# Refining a nanobody against a Streptomyces HEPN domain

The starting design was a 120-residue nanobody (VHH), modelled against helices and adjoining loops of a SAV-6107-like HEPN domain-containing protein from Streptomyces. All structures and binding outcomes here were computed, and none came from an assay.

Target sequence: MAIDRLTEAHRCGRLYAALAALERLGEGAHHSLGRPGTRRQVSTEPRKHLTVHLWQAGRYLAAAARRGEGPAAAVVFRQLPDLLPLRRELPGEIRDPAERARFQEGVQEQEAAIGKALAEL

Starting nanobody: QVQLVESGGGLVQAGGSLRLSCAASGSFSGIIKMGWYRQAPGKQREVVATSTGGVFIYYADSVKGRFTISRDNDKNTVDLQMNNLKPEDTADYYCRAYIRDLSGTYYKYWGQGTQVTVSS

Computed backbone of the complex, before any changes:
């Protein structure tokens, strides 16, 4: 049970980083997900604070294309299937300090993966 | 047509610094990515640092903490500040840009390269 929760927290962190990157490409200065306050909310209550952004991913891709960022957004977007929730919904709460640490590790790993993938574009 | 022109290469002693610059000129609607790549003799070309979408910066592990990429959007330039240079940094350095032209088509451009030689 603890192992499953740590895996889910890490995966949420990766999903958050990918969606934040995609939103930034689509919305530019109007992005919200990457802000420290929102990151903190997602790291504790991902279902409440991240689910809407998952639903909006296609819209962010389309918005990025209209801004001339289509190729970069496509790189980020095609990573999303591997990051989708393992269950029907995102976790309602990430409570444990170990789970929150795993979330932050997931964020860092996904940001690095995105950076490397974009460098190859 | 778009052209990329690099400058700033040369010979420097280990521990020294160099600043490379690349300017994009011509007709285009936007620059998606600008970055620096290098090719040492007998090796494949590798990424050094890139700036994508105005927000995403990437550095190869071998240069993190020593090299800094920066862009000047008014001049359409990308610079690479290289500090604490090592002999293993010796290579031809190439500017690359991924650019959307006026018709909306995306093209990849390479500069001609500038040589960096770091002597021990």
């Amino acid at each position: 049970m603890a192992i499953d929760r740590l895996t889910e927290a890490h995966r949420c962190g990766r999903l958050y980083a990918a969606l934040a990157a995609l939103e930034r490409l689509g919305e530019g200065a109007h992005h919200s997900l990457g802000r420290p306050g929102t990151r903190r909310q997602v790291s504790t209550e991902p279902r409440k604070h991240l689910t809407v952004h998952l639903w909006q991913a296609g819209r962010y891709l389309a918005a990025a294309a209209r801004r001339g960022e289509g190729p970069a957004a496509a790189v980020v977007f095609r990573q999303l299937p591997d990051l989708l929730p393992l269950r029907r919904e995102l976790p309602g709460e990430i409570r444990d300090p170990a789970e929150r640490a795993r979330f932050q590790e997931g964020v860092q790993e996904q940001e690095a993966a995105i950076g490397k993938a974009l460098a190859e574009l | 047509q778009v052209q990329l022109v690099e400058s700033g290469g040369g010979l420097v002693q280990a521990g020294g610094s160099l600043r490379l610059s690349c300017a994009a000129s011509g007709s285009f609607s936007g620059i998606i990515k600008m970055g620096w790549y290098r090719q040492a003799p007998g090796k494949q070309r590798e990424v050094v640092a890139t700036s994508t979408g105005g927000v995403f910066i990437y550095y190869a592990d071998s240069v993190k903490g020593r090299f800094t990429i920066s862009r000047d959007n008014d001049k359409n330039t990308v610079d690479l500040q290289m500090n604490n240079l090592k002999p293993e940094d010796t290579a031809d350095y190439y500017c690359r840009a991924y650019i959307r032209d006026l018709s909306g088509t995306y093209y990849k451009y390479w500069g001609q390269g500038t040589q960096v030689t770091v002597s021990s």

Numbering is sequential along each chain, without an antibody numbering scheme. The nanobody's CDR2 lay across target A21, R24, L25 and the helix spanning G115 to A119, while CDR3 covered target G68, P71 and L121. Binder K33, Y37 and R96 hydrogen-bonded to the backbone at the target's C-terminal end.

Every substitution was in the binder. Each round was built on, and compared with, the best design so far, called the reference.

## Round 1: T50S and V55G

In CDR2, T50 rested against target A119 and V55 against target R24. For this pair, the model expected binding to rise, and it became the reference.

S50 kept its contact, while G55 had no steady partner. Binder G54 gained a backbone hydrogen bond to target R24, although binder K33 and Y106 each lost a hydrogen bond. Glycine may have let the loop settle closer, but neither substitution was tested alone.

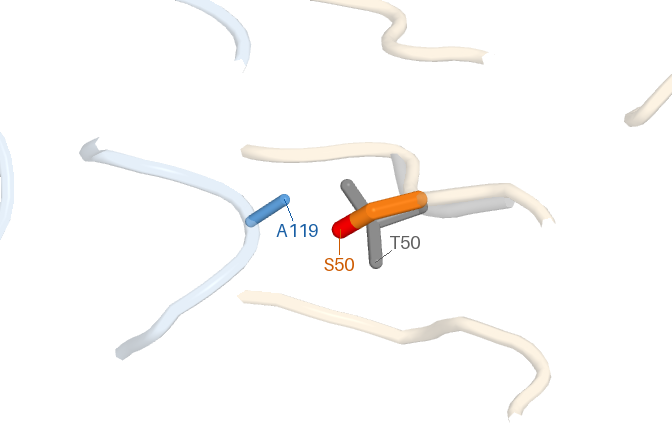
T50S beside target A119, with the old side chain gray, the new one orange and target residues blue. Throughout, dashed lines are the polar contacts of just the one model drawn; some don't hold up in repeat predictions, and the text doesn't count them.

## Round 2: I32L

I32, in CDR1, only grazed target G68, E69, A72 and L121. Under I32L, predicted affinity held about steady, so the reference stayed.

Leucine reached target E69 and P71, and binder Y106 regained its bond to the target G68 backbone. However, binder K33 and K108 lost packing against target L121, perhaps cancelling the gains.

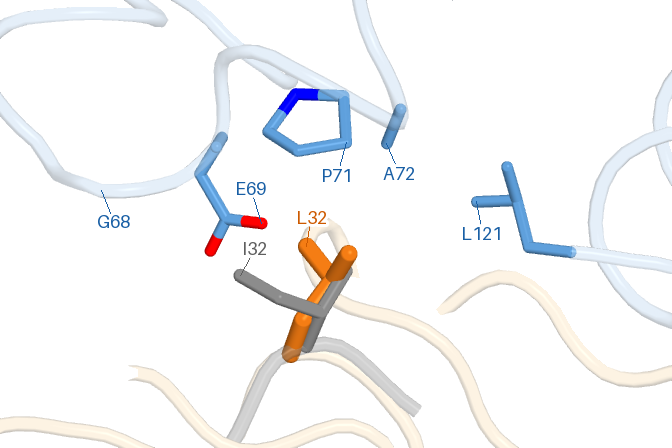
I32L with target G68, E69, P71, A72 and L121.

## Round 3: I32A and Y98F

I32 sat at the interface's edge, and Y98, in CDR3, lay against target P71 and L121. In our computational screen, the pair was predicted to weaken binding greatly and was dropped.

No reliable binding arrangement emerged. Losing isoleucine's bulk or tyrosine's hydroxyl could have been responsible.

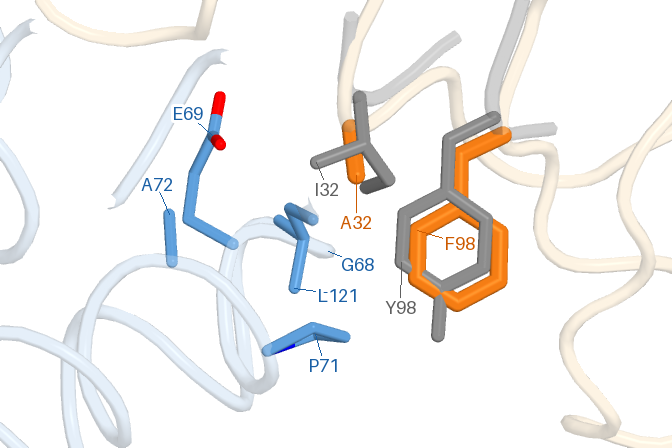
Y98F and I32A with target G68, E69, P71, A72 and L121.

## Round 4: G54M and Y58L

In CDR2, G54 bonded through its backbone to target R24, and Y58 covered target G115, K116 and A119. The predicted binding call was much weaker than the reference, which remained.

The model could not place this nanobody with confidence. Leucine may cover the helix less well than a flat ring, though methionine could also have been responsible.

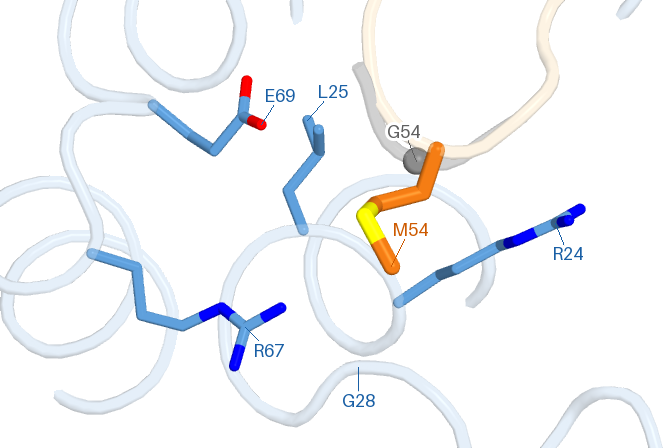
G54M with target R24, L25, G28, R67 and E69.

## Round 5: F56D

F56, in CDR2, nestled among target A21, R24, L25 and L118. For F56D, the model expected binding to fall sharply, and it was discarded.

No dependable pose was found. A short, charged side chain probably suited this largely hydrophobic patch poorly, even with an arginine nearby.

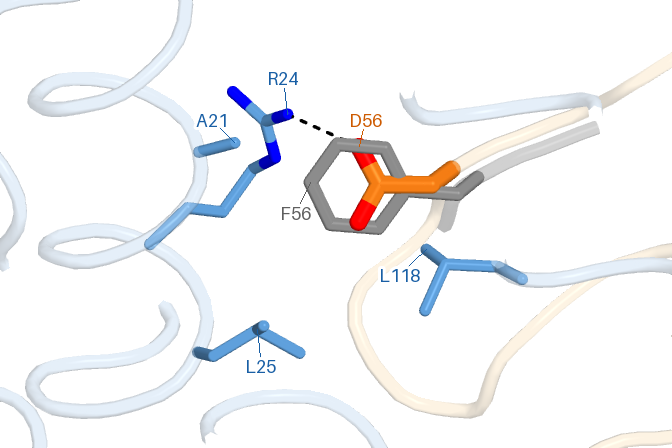
F56D with target A21, R24, L25 and L118.

## Round 6: I32N and S50G

I32 brushed the target around G68 and E69, while S50 touched target A119. Under these substitutions, predicted affinity dropped steeply, and neither was kept.

The complex was too uncertain to interpret. Together with rounds 2 and 3, this hinted that binder position 32 needs hydrophobic bulk, but both losses involved a second substitution.

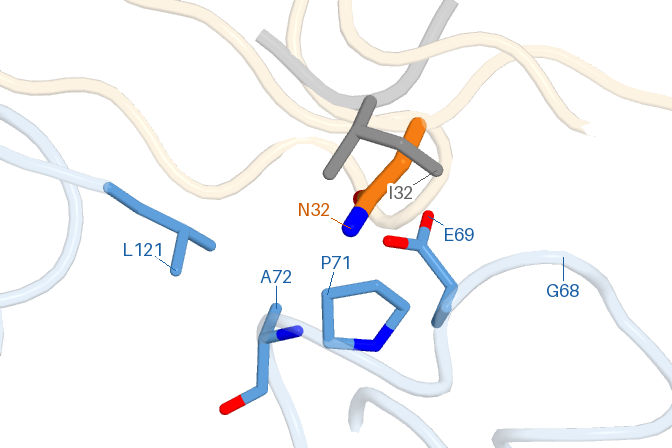
I32N with target G68, E69, P71, A72 and L121.

## Round 7: G54M and Y58Q

G54 supplied the backbone bond to target R24, and Y58 lay along the target's final helix. Our screen predicted far weaker binding, leaving the reference in place.

Again, no trustworthy pose emerged. Rounds 4 and 7 both added methionine and removed the ring, so they could not separate the two effects.

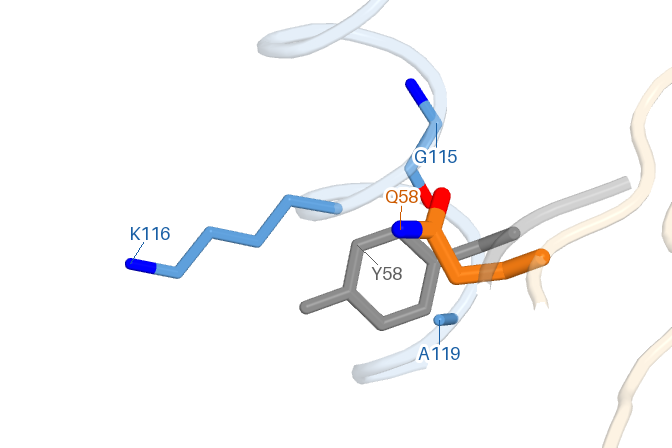
Y58Q with target G115, K116 and A119.

## Round 8: Y106Q

Y106, in CDR3, leaned on target P71. Binding was predicted to be weaker than the reference, and glutamine was not retained.

Q106 still touched the proline, and binder F56 added target I114. Aromatic rings often stack well on proline, so the contact may have persisted at lower quality.

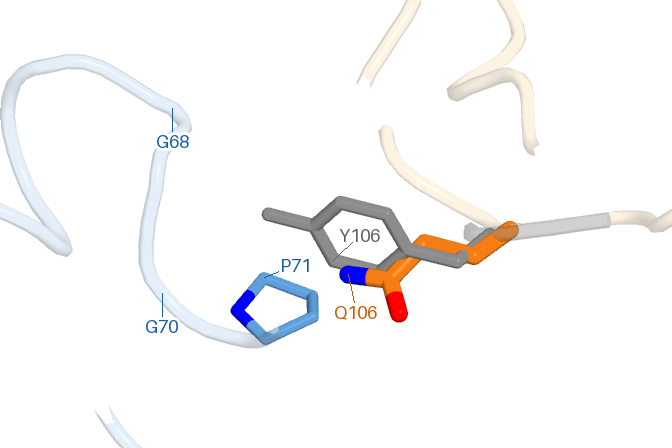
Y106Q with target G68, G70 and P71.

## Round 9: G54E

G54 met target R24 through its backbone alone. For G54E, the model expected binding to rise, making this the new reference.

Glutamate kept that bond, lay against target L25 and formed a salt bridge with target R67. Binder Y106 also recovered its bond to target G68, while binder K108 lost packing with target L121. The salt bridge and added packing plausibly outweighed repulsion from nearby target E69.

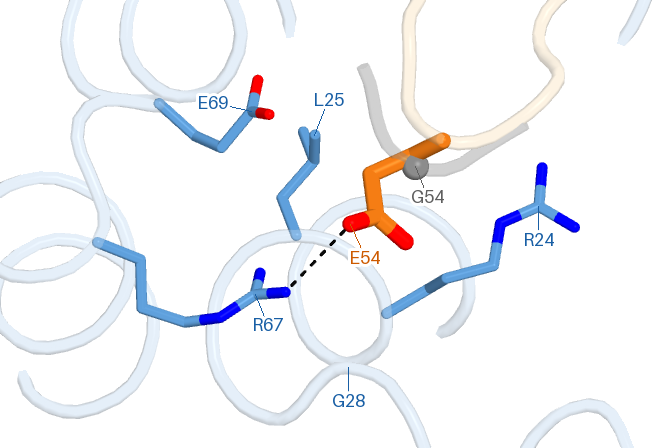
G54E with target R24, L25, G28, R67 and E69.

## Round 10: Y58F

Y58 spanned target G115, K116 and A119. Under Y58F, predicted affinity was essentially unchanged, so tyrosine stayed.

Phenylalanine preserved all those contacts, suggesting that the hydroxyl contributed little.

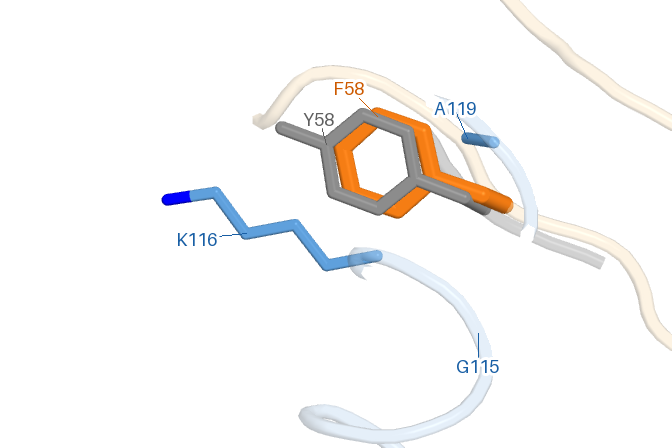
Y58F with target G115, K116 and A119.

## Round 11: K33R and E54D

K33, in CDR1, hydrogen-bonded to the backbone of target A119 and L121, while E54 engaged target R24, L25 and R67. The screen predicted a large loss of binding, and both were rejected.

No convincing pose remained, although both charges were conserved. Aspartate may have been too short, or arginine too bulky.

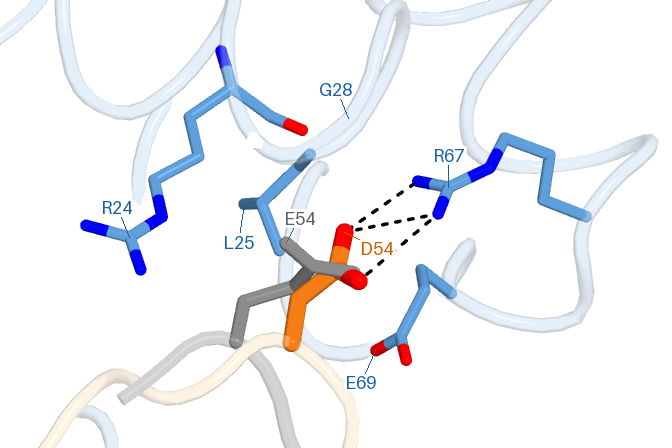
E54D with target R24, L25, G28, R67 and E69.

## Round 12: R96W

R96, in CDR3, by now only skimmed target L121. The predicted call was weaker binding, so the reference stood.

Tryptophan made just glancing contact with target A119 and L121. Binder Y37 lost its bond to target A119, while binder K33 gained one to target L118. These shifts did not clearly explain the decline.

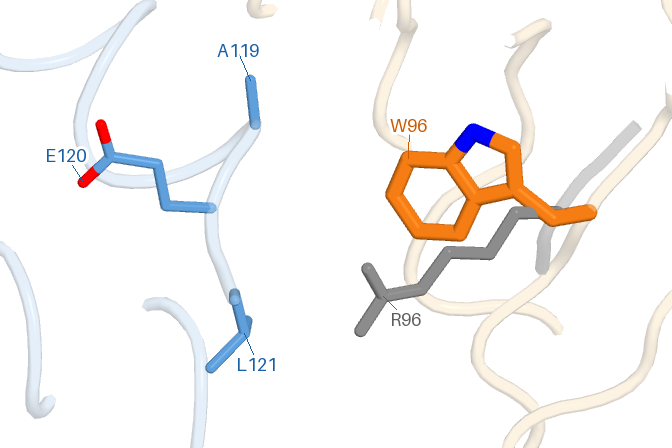
R96W with target A119, E120 and L121.

## Round 13: K33Y and E54H

K33 held the target's C-terminal backbone, and E54 paired with target R67. For this combination, the model expected binding to fall substantially, and it was set aside.

Y33 touched target L118 and bonded to L121, but lost the A119 bond. H54 kept the contacts with target R24 and L25 and bonded to E69, without the salt bridge. Binder Y106 also lost its hydrogen bond. Removing either charged side chain could have been costly.

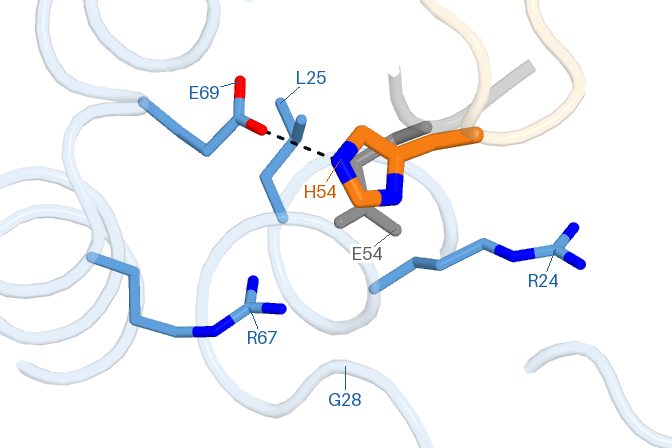
E54H with target R24, L25, G28, R67 and E69.

## Round 14: G55S and K108H

G55 lay lightly against target R24, as did CDR3's K108 against target L121. Under this pair, predicted affinity went down, and neither was carried forward.

S55 hydrogen-bonded to target R24 and H108 to the target L121 backbone. However, binder E54 lost its contacts with target R24, L25 and R67, suggesting that the new bonds displaced more useful ones.

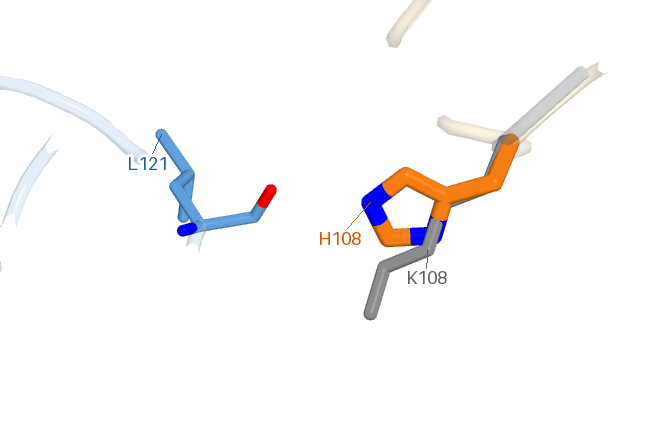
K108H beside target L121.

## Round 15: G30H and R96E

G30, in CDR1, had no consistent target partner, and R96 had only marginal contact with target L121. Our screen predicted stronger binding, and both entered the reference.

H30 settled against target G68 and E69, hydrogen-bonding to the latter, while E96 remained peripheral. Binder I32 reached target P71 and binder K108 bonded to the target L121 backbone, although binder Y37 lost its bond. Histidine's contacts offered a plausible explanation, but the charge reversal may also have contributed.

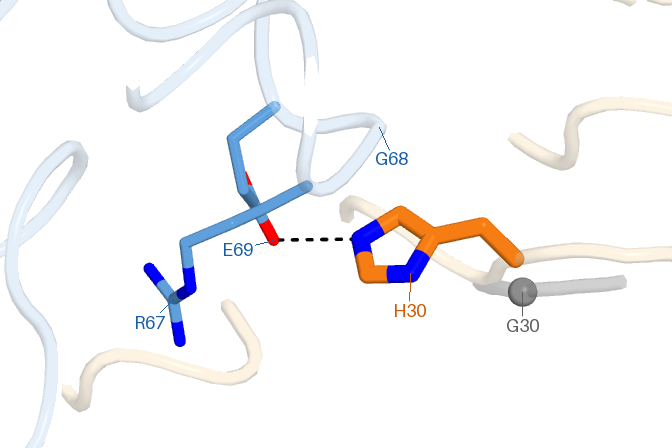
G30H with target R67, G68 and E69.

## Round 16: G55M and F56Y

G55 grazed target R24, while F56 contacted target A21, R24, L25, I114 and L118. The predicted call was far weaker binding, and the reference was kept.

M55 lay against target R24, while Y56 gained target G115 but left R24 and L25. As in round 14, binder E54 lost its contacts. Both rounds replaced G55, suggesting that glycine supports this loop's fit, though neither isolated it.

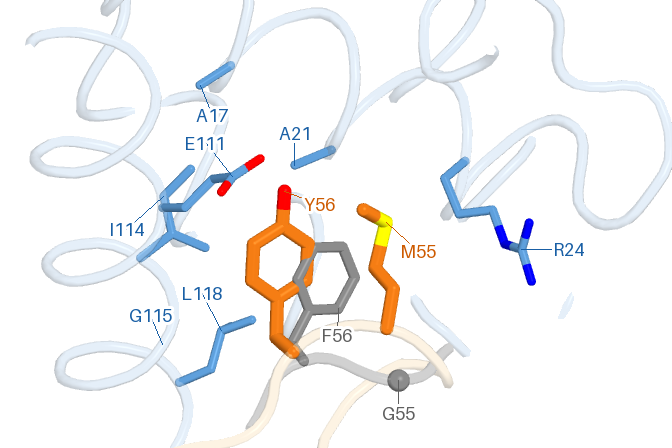
F56Y and G55M with target A17, A21, R24, E111, I114, G115 and L118.

## Round 17: I31F

I31, in CDR1, made slight contact with target E69. For I31F, the model expected binding to fall, so isoleucine remained.

Phenylalanine engaged no further, while binder I32 lost target P71 and binder F56 lost target R24. The larger ring may have shifted the neighbouring loops.

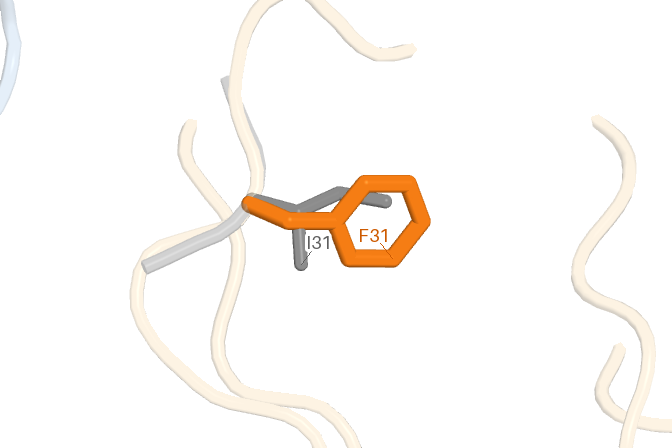
I31F, with no target residue close enough to be drawn.

## The final design

The best design came from round 15 and carried G30H, T50S, G54E, V55G and R96E. It had a confidently modelled interface and was predicted to bind far better than the start.

Final nanobody: QVQLVESGGGLVQAGGSLRLSCAASGSFSHIIKMGWYRQAPGKQREVVASSTGEGFIYYADSVKGRFTISRDNDKNTVDLQMNNLKPEDTADYYCEAYIRDLSGTYYKYWGQGTQVTVSS

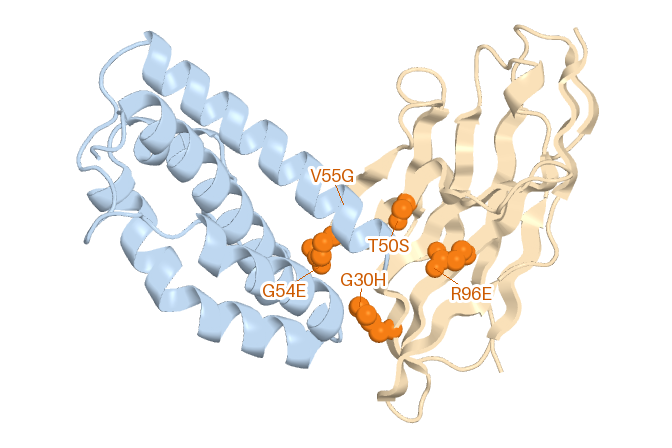
The final complex, with the target pale blue, the binder pale orange and side chains differing from the start as orange spheres.

## What this target wants

The predictions favored a hydrophobic ring at binder position 56, against target A21, L25, I114 and L118, and glutamate at 54, reaching target R67. Tyrosine and phenylalanine served equally at 58, while tyrosine beat glutamine at 106, over target P71.

The favored design also held the target's C-terminal backbone with K33 and K108, covered target P71 and L121 with Y98, and met target E69 with H30. It kept glycine at 55 and hydrophobic bulk at 32. Evidence for these preferences came mostly from paired substitutions and is less certain.

The models argued against aspartate at 56, bulky aromatics at 31 or 96, and new contacts bought at the expense of E54's salt bridge.